The target was a ribbon-helix-helix domain-containing protein from Planctomycetaceae.

Target sequence: MPQNTLNQYRDDNTREIDLADGSKRSVRMTPLLWEKLEFLQIVEGVTTAELATYALEEMTLQDVTFDRAFRGVVAHLANRWT

Starting minibinder sequence: HSIEEIVRELEEIVENGEGDLEELEEILKELLRSLLKIYFALAEAHENASDEEKEEIAEAIERIAENIRRLFRLLRIVRARLAQ

Modelled complex:
């Protein structure tokens, strides 16, 4: 099993992320998606603010919740970048 | 050469202060992308595997995760040097 870097948090699948305007928002994702987000941040240098901006656009286009949109953005970008 | 040999060679290059830091950063990123793709595929396979299959997949995950951790350490070192 990957150690601390790859599977760090399993207490609660909901964590807060920073948005571009400085506010915070709670997001629920699986541990695997949280790991994918960490790798996007480390390897590609993207921020949660940038990802949240894409998620907000996706909410409007697809008429889905922010959580669903954010999960989709993380999954999609992780697949394209790996 | 095996992945472990490649990682070891990169560790020696970084430890000795050799090579072009920008090239090393790109090499490390490309290798990490490749290994992370495999790691995530194994993690998904593990999630869906039968109990019989899980142990073998977990061993493969552990081997690749170790190499990924070593590469992350090198990437942090290279980035710190680039920032100086």
């Amino acid at each position: 099993m990957p150690q601390n870097t790859l599977n760090q948090y399993r207490d609660d699948n909901t964590r807060e992320i920073d948005l571009a305007d400085g506010s915070k928002r709670s997001v629920r994702m699986t541990p695997l998606l949280w790991e994918k987000l960490e790798f996007l941040q480390i390897v590609e240098g993207v921020t949660t603010a940038e990802l949240a901006t894409y998620a907000l656009e996706e909410m409007t286009l697809q008429d889905v919740t922010f959580d669903r949109a954010f999960r989709g953005v993380v999954a999609h970008l992780a697949n394209r970048w790996t | 050469h095996s992945i472990e040999e490649i990682v070891r060679e990169l560790e020696e290059i970084v430890e000795n202060g050799e090579g072009d830091l920008e090239e090393l950063e790109e090499i490390l990123k490309e290798l990490l992308r490749s290994l992370l793709k495999i790691y995530f595929a194994l993690a998904e396979a593990h999630e869906n595997a039968s109990d019989e299959e899980k142990e073998e997949i977990a061993e493969a995950i552990e081997r690749i995760a170790e190499n990924i951790r070593r590469l992350f350490r090198l990437l942090r070192i290279v980035r710190a040097r680039l920032a100086q």

Every structure and binding outcome described here came from computation rather than experiment.

The first variant, F40M/I68E, changed Phe40 in binder helix 2 and Ile68 in helix 3. The starting design served as the reference, and since it could not be placed reliably on the target, neither residue had known partners. With these swaps, binding was predicted to be poorer. The variant had no dependable placement either, so contacts could not explain the drop.

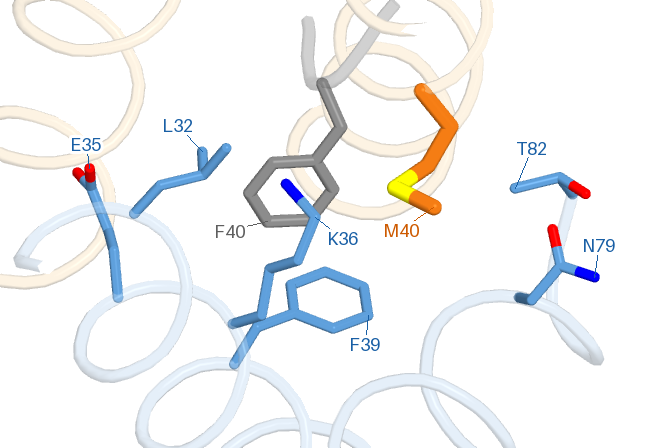
F40M near target Leu32, Glu35, Lys36 and Phe39, with the old side chain in gray, the new one in orange and target residues in blue. In every panel, a dashed line is a polar contact in that particular model; some don't hold up in repeat predictions, and the text doesn't count them.

L32I moved the branch point of binder Leu32, a helix 2 residue with no assignable contacts. The variant gave a predicted affinity loss, and its position on the target remained uncertain. Isoleucine generally suits helices a little less than leucine, but whether that mattered here was unclear.

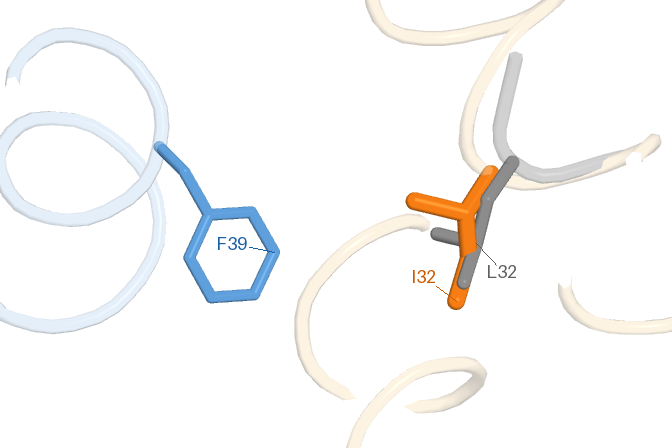
L32I near target Phe39, with the old binder laid onto the new pose.

R33N/Y39N put asparagine in place of binder Arg33 and Tyr39, both in helix 2 and both without established partners. Predicted affinity was lower than that of the reference. No trustworthy complex emerged. Two asparagines, which are poor helix formers, may have weakened the helix.

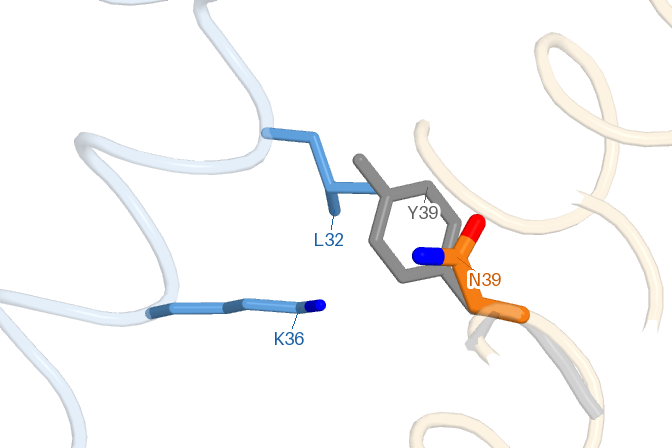
Y39N near target Leu32 and Lys36, with the old binder laid onto the new pose.

L32F/F40M added an aromatic ring at binder Leu32 and removed one at Phe40, again with no known contacts to go on. The pair was predicted to make a looser binder. Docking stayed ambiguous, and the loss could not be assigned to either swap.

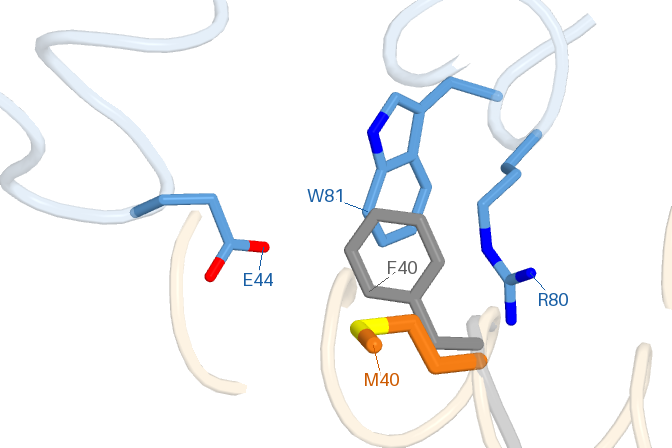
F40M near target Glu44, Arg80 and Trp81, with the old binder laid onto the new pose.

Y39R exchanged binder Tyr39, whose partners were still undefined, for a flexible, positively charged side chain. Following the swap, predicted binding was reduced. The model again failed to settle on a binding mode and offered no structural reason.

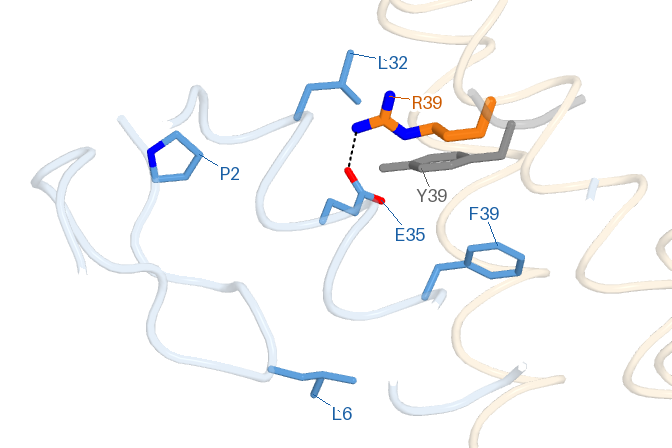
Y39R with target Pro2, Leu6, Leu32, Glu35 and Phe39.

K37M removed the charge of binder Lys37 in helix 2 while keeping a long side chain; what the lysine touched was unknown. With this swap, binding was expected to be poorer. The complex remained too uncertain to interpret, and the starting design stayed the reference.

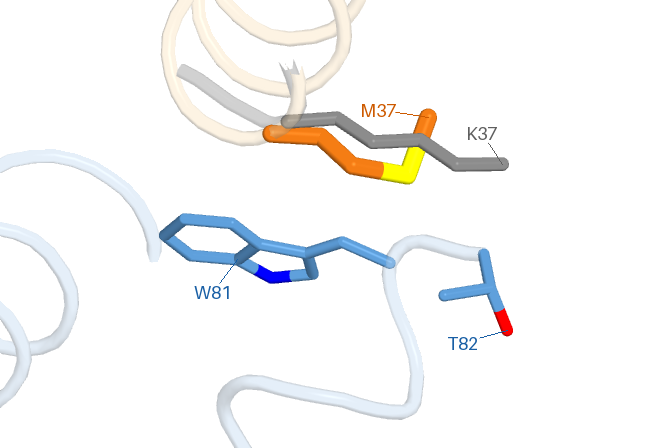
K37M beside target Trp81 and Thr82.

F72I replaced binder Phe72 in helix 3, also without assigned partners, with a smaller aliphatic residue. The result was a large predicted affinity gain. The binder now docked convincingly, with Ile72 resting against target Phe39 and Ile42. A compact, branched side chain probably fitted this hydrophobic patch where the rigid ring had not, letting helix 2 settle alongside. F72I was carried forward as the new reference.

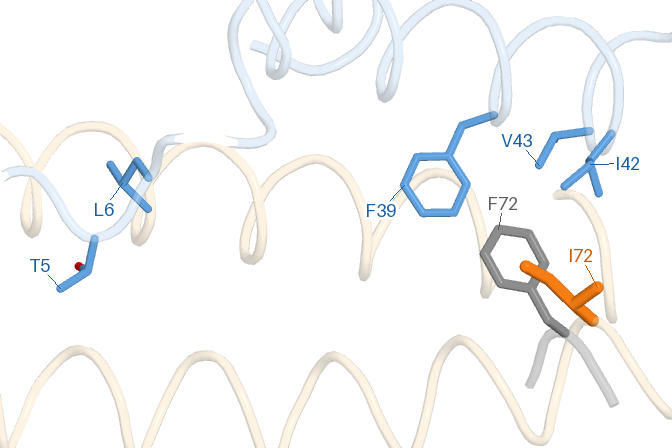
F72I with target Phe39, Ile42 and Val43, along with Thr5 and Leu6.

K37N/I68V shortened binder Lys37, which lay against target Trp81, and binder Ile68, which touched target Phe39. Predicted affinity appeared about the same as that of the reference. Asn37 met both Trp81 and Thr82 of the target, while Val68 still reached Phe39. Keeping the original partners probably explained the tolerance, and the swaps were not retained.

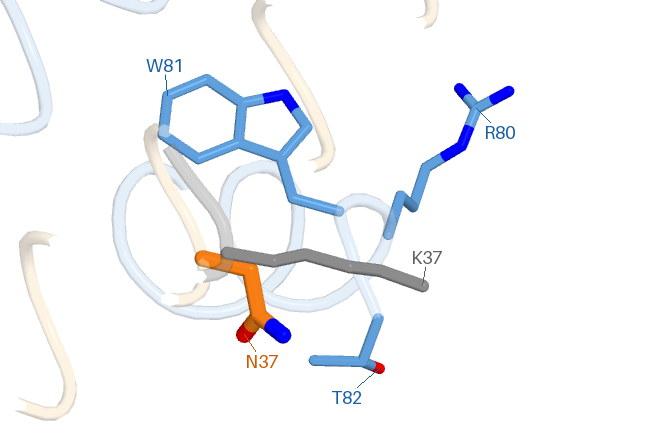
K37N beside target Arg80, Trp81 and Thr82.

R33Y replaced binder Arg33, which formed a salt bridge with target Glu44. The swap was predicted to make the binder neither tighter nor looser. Tyr33 hydrogen-bonded to Glu44 and lay against target Val43, Glu44, Arg80 and Trp81. Either the broader contact offset the lost charge pair or neither contributed much. The reference was unchanged.

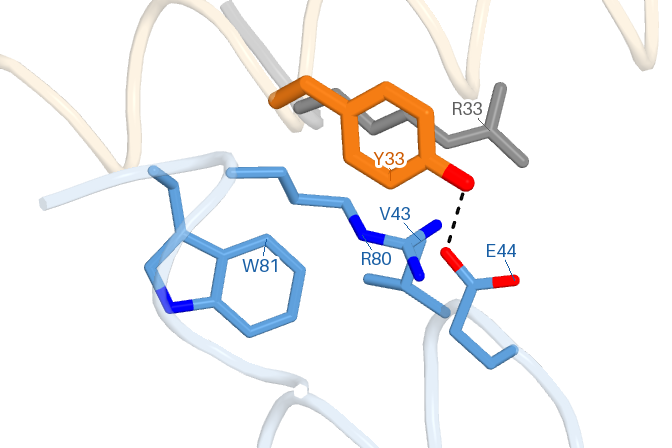
R33Y among target Val43, Glu44, Arg80 and Trp81.

L82M changed binder Leu82, near the end of helix 3, which made no lasting contact with the target. Following the swap, predicted binding was essentially unaltered. Met82 also stayed clear of the target, so this conservative exchange presumably had little to act on. It was set aside.

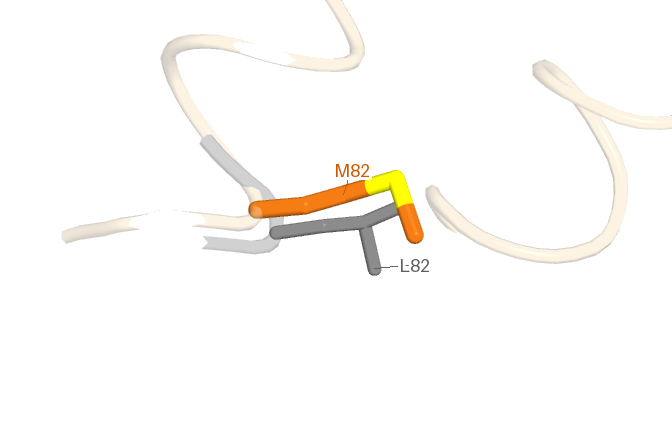
L82M, with no target residue close enough to be drawn.

D20E/R33Y lengthened binder Asp20, a loop residue not engaged with the target, and again replaced the arginine paired with target Glu44. With both swaps, binding was expected to be comparable. Glu20 found no partner. Tyr33 covered the same patch as before, this time hydrogen-bonding to target Arg80 as well as Glu44. A richer set of contacts had again brought no clear benefit, and Arg33 stayed.

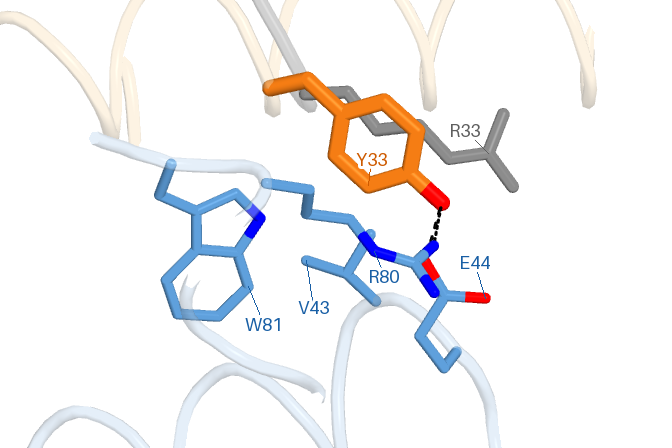
R33Y, in the D20E/R33Y variant, with target Val43, Glu44, Arg80 and Trp81.

F40N put a small polar residue at binder Phe40, whose ring sat among target Leu32, Lys36, Phe39 and Trp81. This variant gave a large predicted affinity loss, and the well-defined docking disappeared. The ring had probably anchored the interface by filling a site lined with aromatic faces and aliphatic carbon, including the stem of the lysine. Asparagine would leave much of that space empty and bury a polar amide. Phe40 was kept.

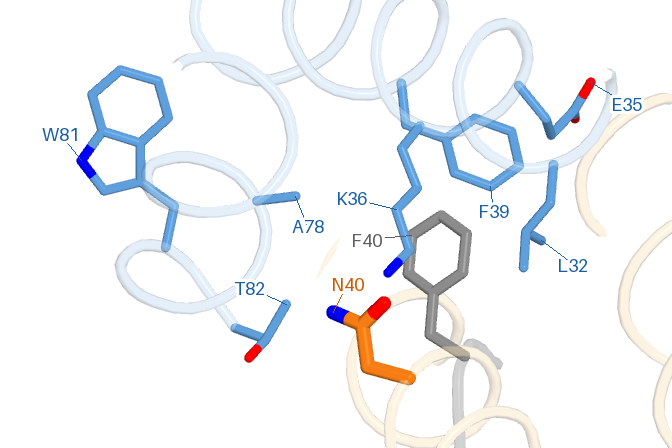
F40N with target Leu32, Glu35, Lys36, Phe39 and Trp81.

A43K lengthened binder Ala43, a helix 2 residue with no persistent target contact. Predicted affinity was higher than that of the reference. Lys43 formed a salt bridge with target Glu35. One helical turn from Phe40, the lysine apparently had the reach and charge to add a polar interaction at the rim of the hydrophobic site. The reference became F72I/A43K.

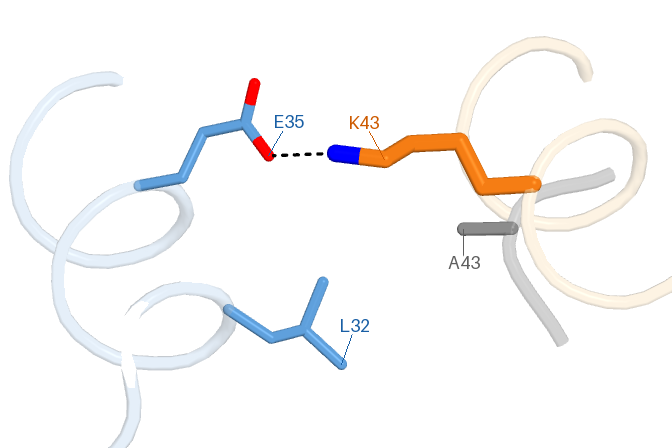
A43K beside target Leu32 and Glu35.

K37R/R79E changed binder Lys37, which leaned on target Trp81, and reversed the charge of binder Arg79 in helix 3, which hydrogen-bonded to the backbone of target Ile42 and Val43. The pair was predicted to leave the binder about as tight as before. Arg37 stayed on Trp81, Glu79 lost hold of the target, and binder Arg33 picked up contact with target Val43. The backbone bonds may have been dispensable, or the other changes may have compensated. Neither swap was kept.

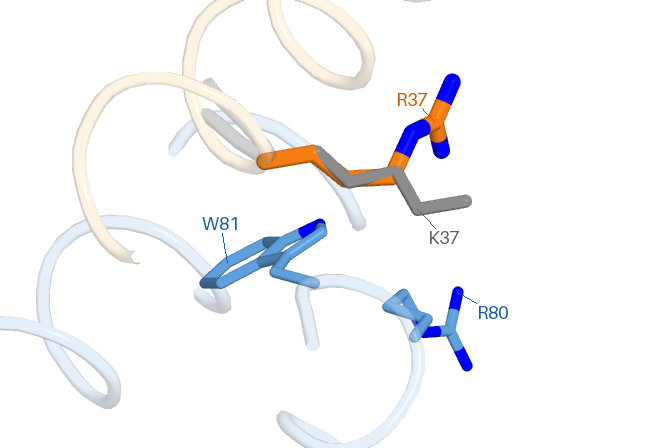
K37R beside target Arg80 and Trp81.

L36V shortened binder Leu36 in helix 2, which sat against target Phe39 and Trp81. Following the swap, predicted binding was much the same. Val36 kept both partners, while target Phe39 gained contact with binder Tyr39 and lost it with binder Ile72. The packing seemed to rearrange around the smaller hydrophobic residue at little net cost. Leu36 remained in the reference.

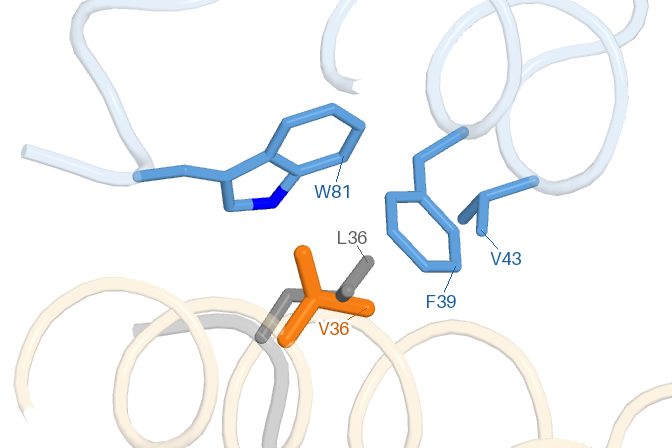
L36V with target Phe39, Val43 and Trp81.

L32I/R33S changed binder Leu32, which touched target Val43, and binder Arg33, the salt-bridge partner of target Glu44. With these swaps, binding was predicted to be better. Ile32 stayed against Val43, and Ser33 gave up the salt bridge for a hydrogen bond to target Trp81. The smaller serine may have let helix 2 sit more snugly, or isoleucine may have matched Val43 better; neither was tested alone in this background. L32I had fared worse in the starting design, but that was before a defined interface existed. Both swaps joined the reference.

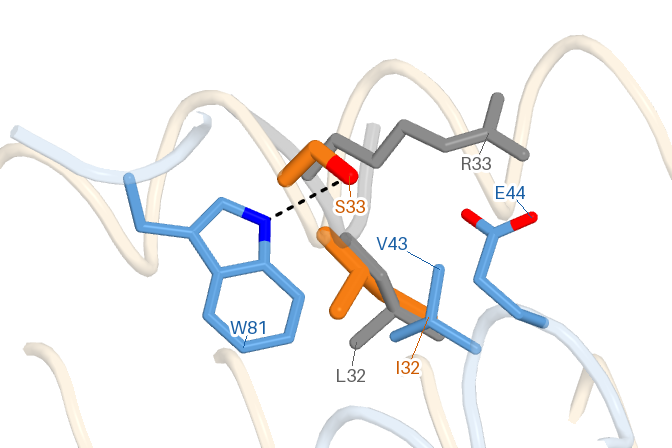
L32I and R33S with target Val43, Glu44 and Trp81.

K29R/I68V changed binder Lys29 in helix 2, which rested on target Val43, and binder Ile68, which now only grazed target Phe39. The variant gave a predicted affinity loss. Arg29 kept the Val43 contact and added a salt bridge to target Glu44, while Val68 still brushed Phe39, so the contacts did not account for the decline. I68V had been part of a neutral pair earlier, which cast some suspicion on K29R, but the background differed and neither swap was isolated. The reference stood.

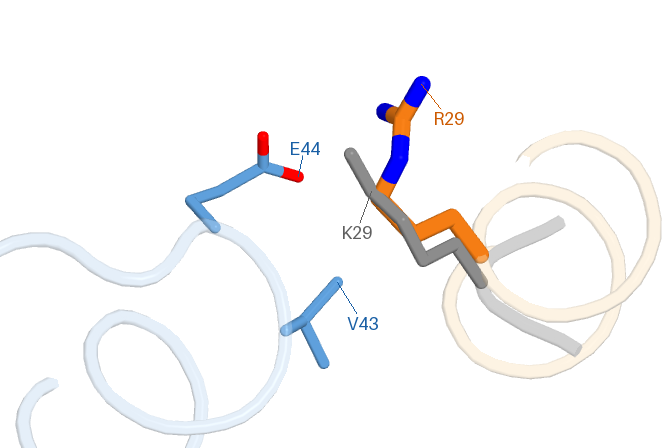
K29R beside target Val43 and Glu44.

The best design overall carried L32I/R33S/A43K/F72I. It had a confidently modelled interface and was predicted to bind far better than the starting design.

Final sequence: HSIEEIVRELEEIVENGEGDLEELEEILKELISSLLKIYFALKEAHENASDEEKEEIAEAIERIAENIRRLIRLLRIVRARLAQ

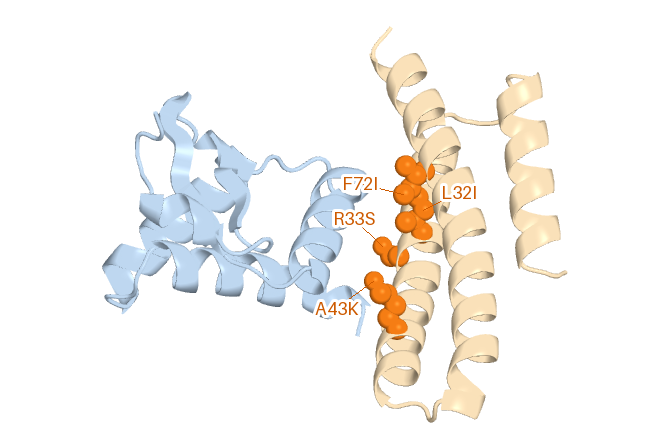
The final complex, with the target in pale blue, the binder in pale orange and side chains that differ from the start as orange spheres.

The predictions favored a binder that covered the target's hydrophobic surface around Phe39, Ile42, Val43 and Trp81 with well-fitted nonpolar side chains. Two binder positions stood out: a large hydrophobic residue at 40, where phenylalanine met target Leu32, Lys36, Phe39 and Trp81, and a compact one at 72, where isoleucine met target Phe39 and Ile42. Binder Leu36 filled in against target Phe39 and Trp81, with valine also tolerated. Binder Lys29 and Ile32 covered target Val43, and binder Lys37 lay on target Trp81, where arginine and asparagine were each accepted within paired swaps.

At the rim, the predictions favored a long, positive side chain at binder position 43 to pair with target Glu35, which binder Tyr39 also touched and hydrogen-bonded in the final model. A small polar serine at binder position 33, bonded to target Trp81, was favored in combination with Ile32. Binder Arg79 reached the backbone of target Ile42 and Val43, though it did not appear essential.

The clearest things to avoid were a small polar residue at binder position 40 and a bulky phenylalanine at 72. Conservative swaps away from the interface, at binder positions 20 and 82, offered no evident benefit. Nor did the predictions reward salt bridges to target Glu44: the variant that gave one up improved, and the variant that added one declined, although each carried a second swap.